The target is a STAS domain-containing protein from Mycobacteriaceae. Its site combines a largely nonpolar helical surface with neighbouring loops that carry charged side chains, and the binder is a 64-residue minibinder that meets it with two helices.

Target sequence: MTEMLTNGAQTRPGSAALEFATEWRDIDLAVITVIGDVDAANTHRLLDYTLSKVLLCRRMILDLSHVGFFASDGYWMLKTLESRCAMADIEFNLIPGAHVGRVLQICRRADQHVL

Starting binder sequence: PPQWLRDMIADFKRSYADLERQLAEVEASPGADSPAGRRSKIKLRSQMKNALESLRKFEAMAAQ

The predicted pose of the binder on its target:
């Protein structure tokens, strides 16, 4: 049961809308692919979607390699998700891709300097 | 406990109830004992087990 979920049904198709797909590679492994742009307005939707899958698996792969734009708000969303997975002893793995990887590197440096 | 944790526990409980409903629907279906029906039941039961395990951890956290 793989499907492009949610945002396409509630927003204009083919825009920079945020879309999610979950593929089950094993009985306990969920691979979540994210397509579109992640910004301050929609990071909560990404977090809510991924958390809805946390209870269903023991291992999660979040694939952001197809994300076009990734705002710094996404960094805090990922930190929250990682923490929630750790609380539930769920293995969390991120595939950031080159673009999101660069943004995360920048956010980590800024996070260190603010403290 | 913080509100986000209370909200998440409530959401998880609702999701567990939905899994129970889905399992009951498969069990009542004409294809329940087909290969596809059996695979569906195994998957749903595994998801329910995972959900309870995660829920116990979050509930324990909320009780601190």
């Amino acid at each position: 049961m793989t499907e492009m979920l949610t945002n396409g049904a509630q927003t204009r198709p083919g825009s920079a809308a945020l879309e999610f797909a979950t593929e089950w590679r094993d009985i306990d492994l969920a691979v979540i692919t994210v397509i579109g742009d992640v910004d301050a307005a929609n990071t909560h939707r990404l977090l809510d979607y991924t958390l809805s899958k946390v209870l269903l698996c023991r291992r999660m792969i979040l694939d952001l390699s197809h994300v076009g734009f990734f705002a710094s708000d996404g960094y805090w969303m990922l930190k929250t998700l990682e923490s929630r997975c750790a609380m539930a002893d769920i293995e969390f793995n991120l595939i950031p891709g080159a673009h999101v990887g660069r943004v995360l590197q920048i956010c980590r440096r800024a996070d260190q300097h603010v403290l | 406990p913080p509100q986000w944790l209370r909200d998440m526990i409530a959401d998880f409980k609702r999701s567990y109830a939905d899994l129970e409903r889905q399992l009951a629907e498969v069990e009542a279906s004409p294809g329940a004992d087909s290969p596809a029906g059996r695979r569906s039941k195994i998957k749903l039961r595994s998801q329910m087990k995972n959900a309870l395990e995660s829920l116990r951890k979050f509930e324990a956290m909320a009780a601190q």

The target's helices supply Leu51, Ser52, Leu55, Leu56, Arg84, Met87 and Ala88 to the site. Its strands add Met1 and Trp24, and its loops add Asp26, Ile27, Asp28, Cys57, Arg58, Asp89 and Ile90.

Every structure and outcome here is computed, with nothing measured in a lab. Each mutant is made from the running best, initially the starting binder, and compared with it.

On the binder's first helix, Phe12 rests against the target's Leu55. Does F12E strengthen, weaken or preserve binding?

Prediction: It weakens binding greatly, by this estimate, and Phe12 stays. The mutant cannot be placed reliably on the target. A likely reason is that glutamate must shed water to lie against a leucine, which offers its charge nothing in return.

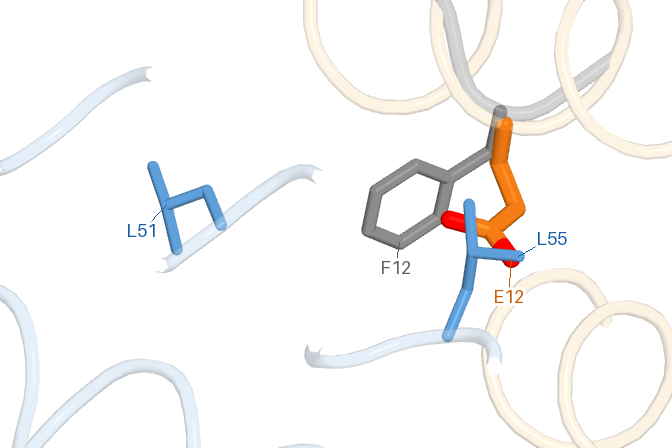
F12E laid onto the earlier design's pose, with the old side chain in gray, the new one in orange and target residues Leu51 and Leu55 in blue. Throughout, dashed lines are the polar contacts of just the one model drawn; the description keeps to bonds found in a majority of the models.

The binder's Met8 touches the target's Arg84. Asn50, on the second helix, hydrogen-bonds to the target's Asp28 and Leu56 backbone while lying against Leu56, Cys57 and Arg58. Can M8Y+N50V be made without losing binding?

Prediction: No, binding likely drops sharply. No dependable complex emerges. Valine's side chain cannot form asparagine's hydrogen bonds, but the tyrosine could also contribute to the loss.

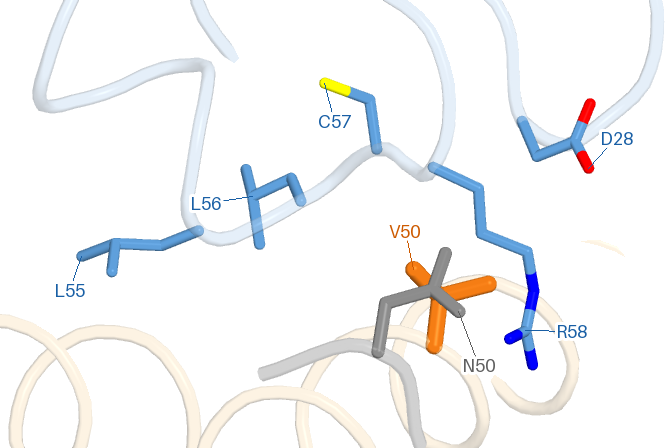
N50V with target residues Asp28, Leu55, Leu56, Cys57 and Arg58.

Near the start of the first helix, the binder's Trp4 lies against the target's Arg84 and Met87. Would the W4Y mutant lose its grip?

Prediction: Yes, its grip is expected to loosen a great deal. Its position on the target becomes uncertain. Tyrosine is also aromatic, so the result suggests that this spot needs the broader surface of tryptophan's double ring.

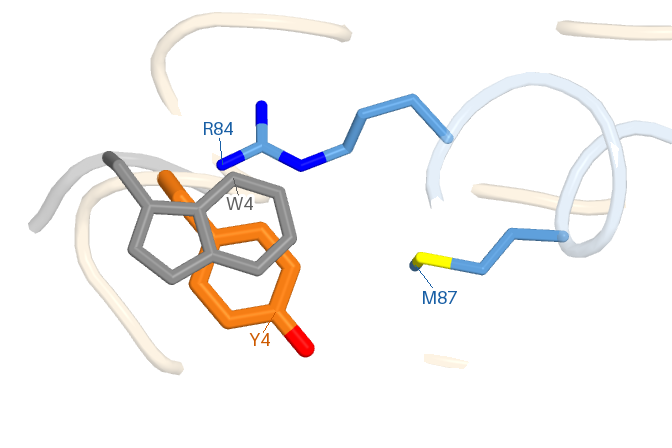
W4Y with target residues Arg84 and Met87.

Lys43, on the binder's second helix, leans on the target's Trp24. Would K43Q bind more weakly than the running best, or more strongly?

Prediction: More strongly, most likely, and K43Q is carried forward. Gln43 hydrogen-bonds to the backbone of the target's Ile27. A neutral amide can both donate and accept hydrogen bonds, which probably suits the backbone of this loop better than lysine does.

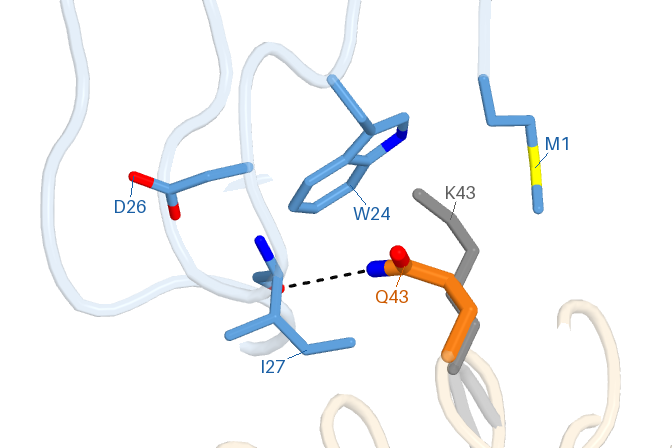
K43Q with target residues Met1, Trp24, Asp26 and Ile27.

With Gln43 in place, the binder's Phe12 still touches the target's Leu55. In this setting, does F12E strengthen, weaken or preserve binding?

Prediction: It weakens binding severely, by this estimate. Again there is no trustworthy arrangement of the two chains. The hydrogen bond gained on the other helix apparently cannot offset a charge beside Leu55.

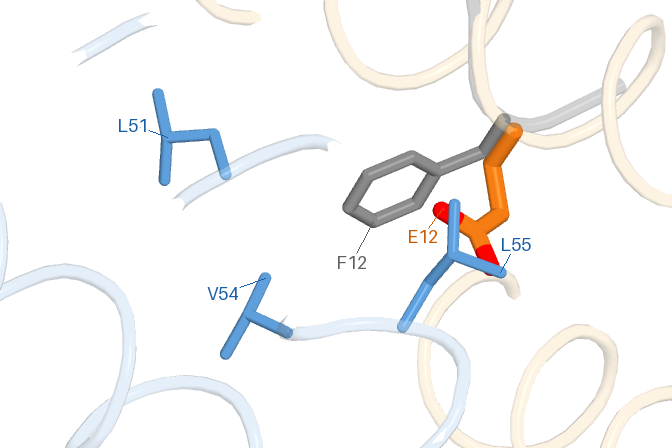
F12E laid onto the earlier design's pose, with target residues Leu51, Val54 and Leu55.

On the second helix, the binder's Ser54 hydrogen-bonds to the target's Arg58. The binder's Lys57 sits near that same positive residue, touches the target's Ala88 and Asp89, hydrogen-bonds to the Ala88 backbone and forms a salt bridge with Asp89. Can S54R+K57Y be made without losing binding?

Prediction: No, binding is expected to fall steeply. The binder finds no clear placement. Arginine may be repelled by Arg58, and tyrosine cannot keep the salt bridge, but this pair does not separate the two effects.

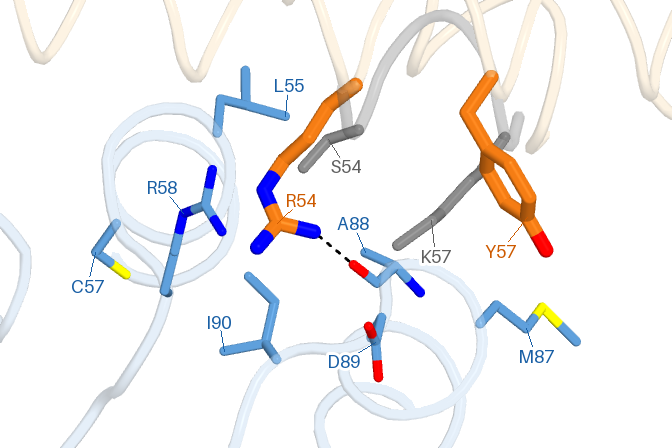
S54R+K57Y with target residues including Leu55, Arg58, Ala88 and Asp89.

Also on the second helix, Ile42 only grazes the target's Ile27, while Ala51 sits against the target's Leu55 and shares a backbone-to-backbone hydrogen bond with it. Would I42V+A51E lose its grip?

Prediction: Yes, its modelled grip loosens drastically. The complex is too uncertain to show new contacts. Glutamate plausibly fits badly where the backbones come so close, although a contribution from the valine cannot be excluded.

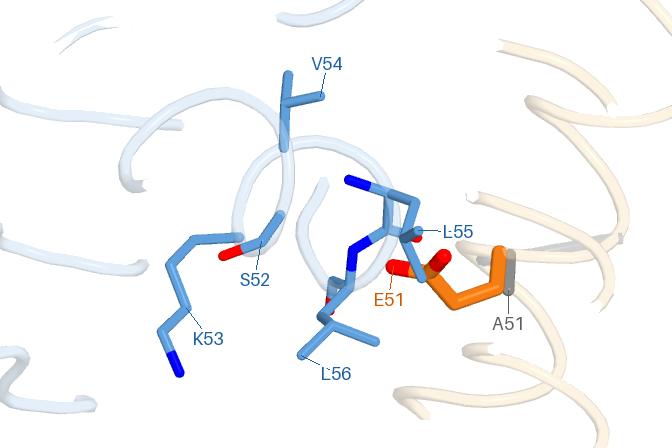
A51E laid onto the earlier design's pose, with target residues Ser52 through Leu56.

The binder's Gln43 bonds to the target's Ile27 backbone, and its Lys57 engages the target's Ala88 and Asp89. Would Q43F+K57T bind more weakly than the running best, or more strongly?

Prediction: Far more weakly, most likely. No convincing binding position is found. Phenylalanine lacks glutamine's amide, and threonine is short and uncharged, so polar links may be lost at both ends of the site. Either replacement could be responsible.

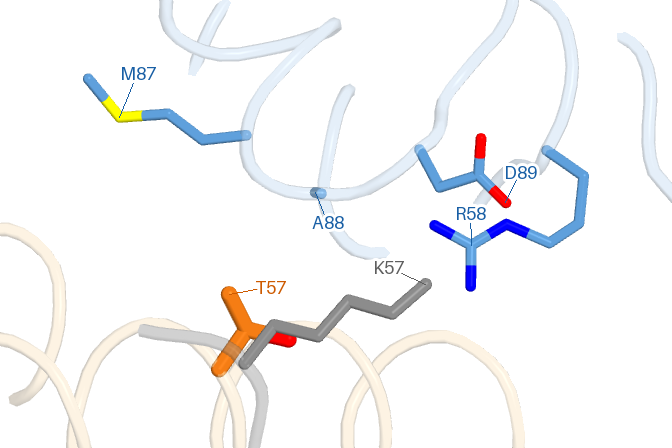
K57T with target residues Arg58, Met87, Ala88 and Asp89.

Gln47, on the binder's second helix, touches the target's Leu56, while Lys57 pairs with the target's Asp89. Does Q47T+K57W strengthen, weaken or preserve binding?

Prediction: It weakens binding greatly, by this estimate. The mutant's contacts cannot be read with confidence. Tryptophan gives up the salt bridge, and threonine has less reach than glutamine and is less at home in a helix, so both may cost something.

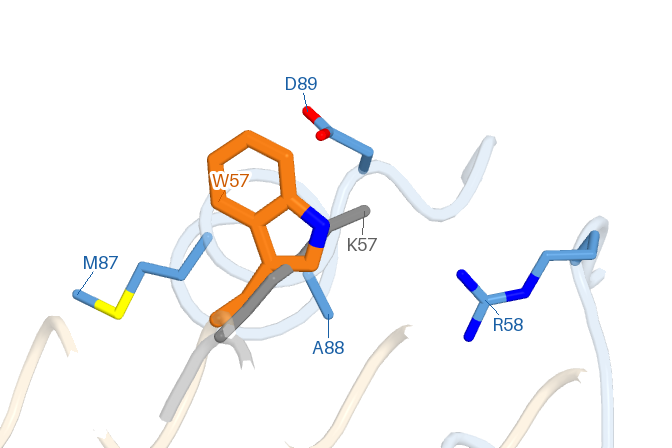
K57W laid onto the earlier design's pose, with target residues Arg58, Met87, Ala88 and Asp89.

Back on the first helix, the ring of the binder's Phe12 lies against the target's Leu55. Can F12P be made without losing binding?

Prediction: Yes, binding is expected to improve, and F12P joins K43Q in the running best. Pro12 keeps the contact with Leu55, and other contacts shift. The binder's Met8 now reaches Leu55, its Gln43 touches the target's Trp24, and its Ser54 hydrogen-bonds to the Leu55 backbone. The binder's Leu19 leaves the target's Leu56, its Ala51 loses the backbone bond to Leu55, and its Lys57 is no longer close to the target's Arg58.

Proline usually disturbs a helix, but here a compact, uncharged ring may let the binder settle differently. Taken with the glutamate mutants, this suggests that position 12 needs nonpolar character more than size.

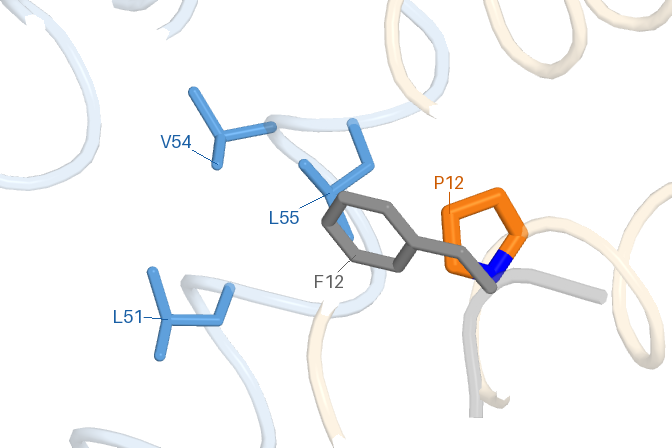
F12P with target residues Leu51, Val54 and Leu55.

In this running best, Ser15 on the first helix just brushes the target's Leu56. The binder's Lys57 still touches the target's Ala88 and forms its salt bridge with Asp89. Would S15T+K57L lose its grip?

Prediction: Yes, its computed grip is much looser. No reliable complex forms in the model. Every mutant that replaces Lys57 fares badly, which points to the salt bridge, but each carries a second replacement, so the case remains circumstantial.

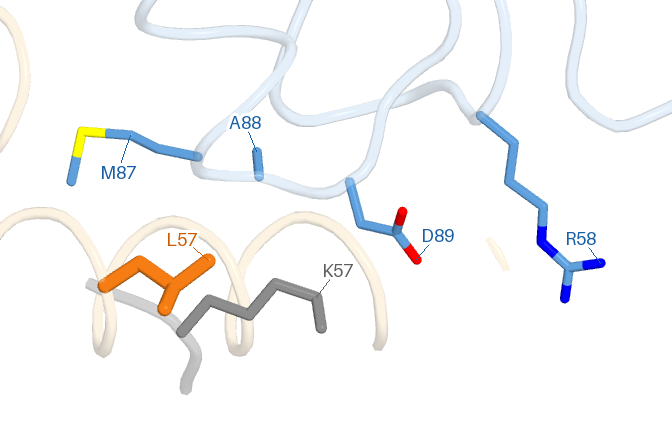
K57L with target residues Arg58, Met87, Ala88 and Asp89.

The binder's Asn50 hydrogen-bonds to the target's Asp28 and Leu56 backbone and nestles against Leu56 and Cys57. Next to it, Ala51 makes only faint contact with the target's Leu55 and Leu56. Would N50Y+A51W bind more weakly than the running best, or more strongly?

Prediction: Much more weakly, most likely. Where the binder sits is left unresolved. Two large rings probably crowd this stretch while removing asparagine's bonds, though the share of each is unknown.

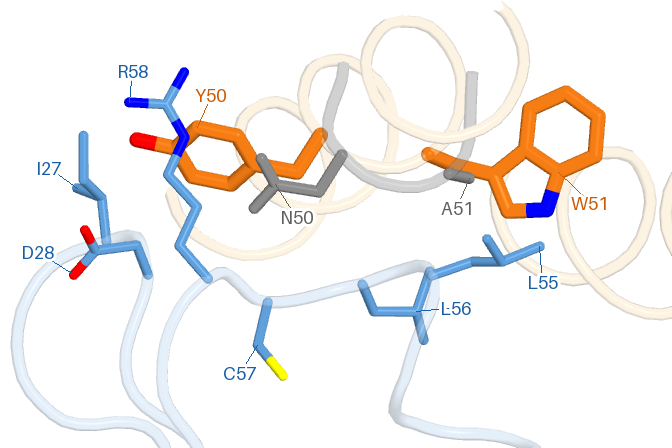
N50Y+A51W with target residues Ile27, Asp28 and Leu55 through Arg58.

The binder's Ser54 touches the target's Leu55 and hydrogen-bonds both to that residue's backbone and to the target's Arg58. Does S54Y strengthen, weaken or preserve binding?

Prediction: It weakens binding sharply, by this estimate. The mutant has no well-defined place on the target. Tyrosine keeps a hydroxyl but holds it much farther from the helix, so serine's small size probably matters along with its hydrogen bonding.

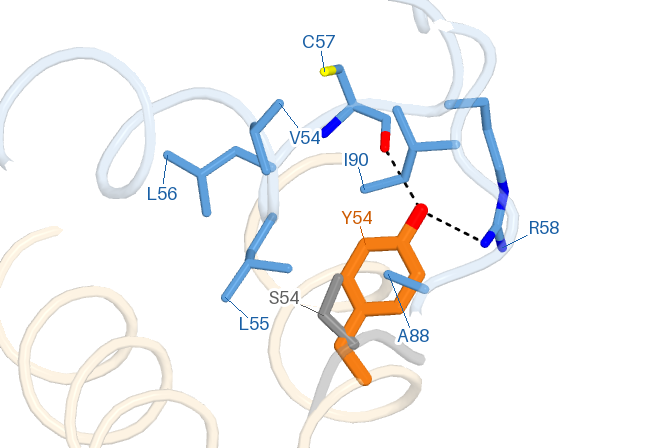
S54Y with target residues including Leu55, Arg58, Ala88 and Ile90.

The binder's Ala51 lies just within reach of the target's Leu55 and Leu56. Can A51S be made without losing binding?

Prediction: No, binding likely drops, though less severely than with S54Y, and Ala51 stays. Ser51 skims the same two leucines, so the contacts do not explain the loss. Serine's polarity or its weaker preference for helices may be the cause.

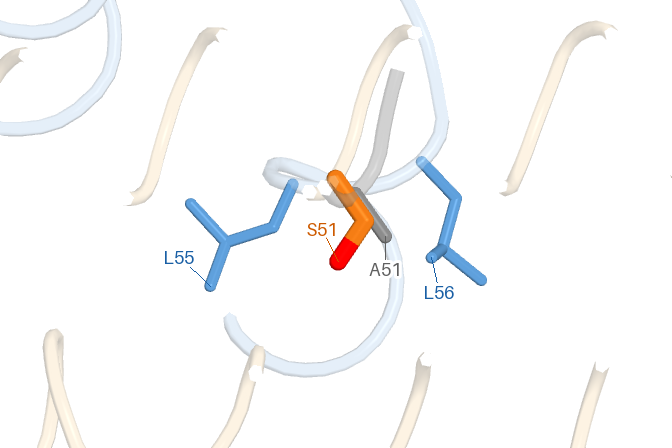
A51S with target residues Leu55 and Leu56.

The binder's Asn50 still links the target's Asp28 and Leu56 backbone through hydrogen bonds. Would the N50L mutant lose its grip?

Prediction: Yes, its grip is predicted to loosen greatly. No credible bound arrangement remains. Leucine is close to asparagine in size but lacks the amide, so this single replacement is the clearest sign that the hydrogen bonds matter.

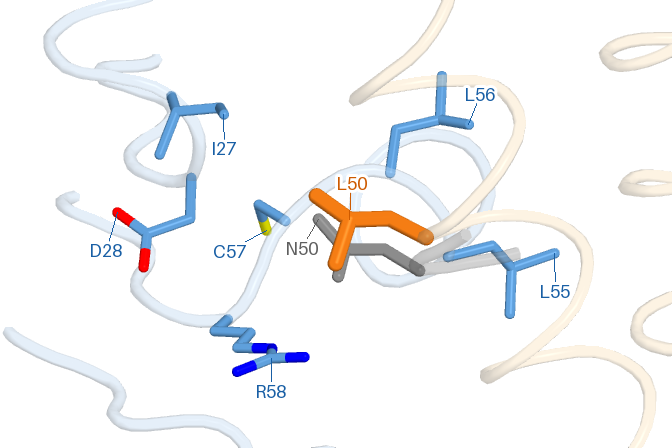
N50L with target residues Ile27, Asp28 and Leu55 through Arg58.

Asp11, on the binder's first helix, has only glancing contact with the target's Leu55. Gln47, on the second, now rests against the target's Trp24 and Leu56. Would D11L+Q47M bind more weakly than the running best, or more strongly?

Prediction: More strongly, most likely, and both replacements are kept. Leu11 lies against the target's Leu51, Ser52 and Leu55, while Met47 retains the contacts with Trp24 and Leu56. Leucine removes a charge from beside a nonpolar patch and covers more of it, and methionine offers a flexible nonpolar chain to nonpolar neighbours. Either or both may account for the gain.

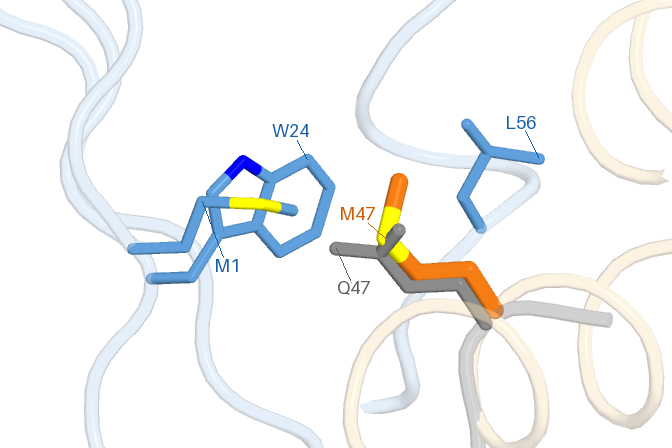
Q47M with target residues Met1, Trp24 and Leu56.

The best design overall is D11L+F12P+K43Q+Q47M. It is predicted to bind far better than the starting binder, and its interface is modelled with confidence.

Final binder sequence: PPQWLRDMIALPKRSYADLERQLAEVEASPGADSPAGRRSKIQLRSMMKNALESLRKFEAMAAQ

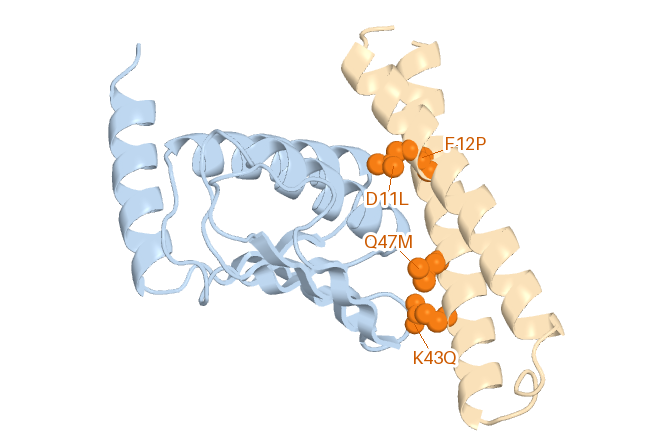
The whole final complex, with the target in pale blue, the binder in pale orange and the side chains that differ from the start as orange spheres.

On the binder's first helix, the predictions favor nonpolar side chains. Met8, Leu11 and Pro12 gather around the target's Leu55, Leu19 meets the target's Leu56 again in the final complex, and the broad ring of Trp4 covers the target's Arg84 and Met87. The second helix adds Met47 against the target's Trp24 and Leu56. Its Phe58 and Met61 touch the target's Met87, although no mutant tests them.

Along the target's loops, the predictions favor well-placed polar groups on the binder: glutamine at 43 for the Ile27 backbone, asparagine at 50 for Asp28 and the Leu56 backbone, and probably lysine at 57 for Asp89. The binder's untested Ser46 also bonds to Ile27 and Asp28. Where the second helix passes close to the target's Leu55, small residues are preferred, with alanine at 51 and serine at 54.

The predictions argue against a negative charge at binder position 12, a smaller ring at 4, loss of the amide at 50, a polar side chain at 51 and bulk at 54. Less certainly, they also argue against bulk at 51 and against giving up the positive charge at 57.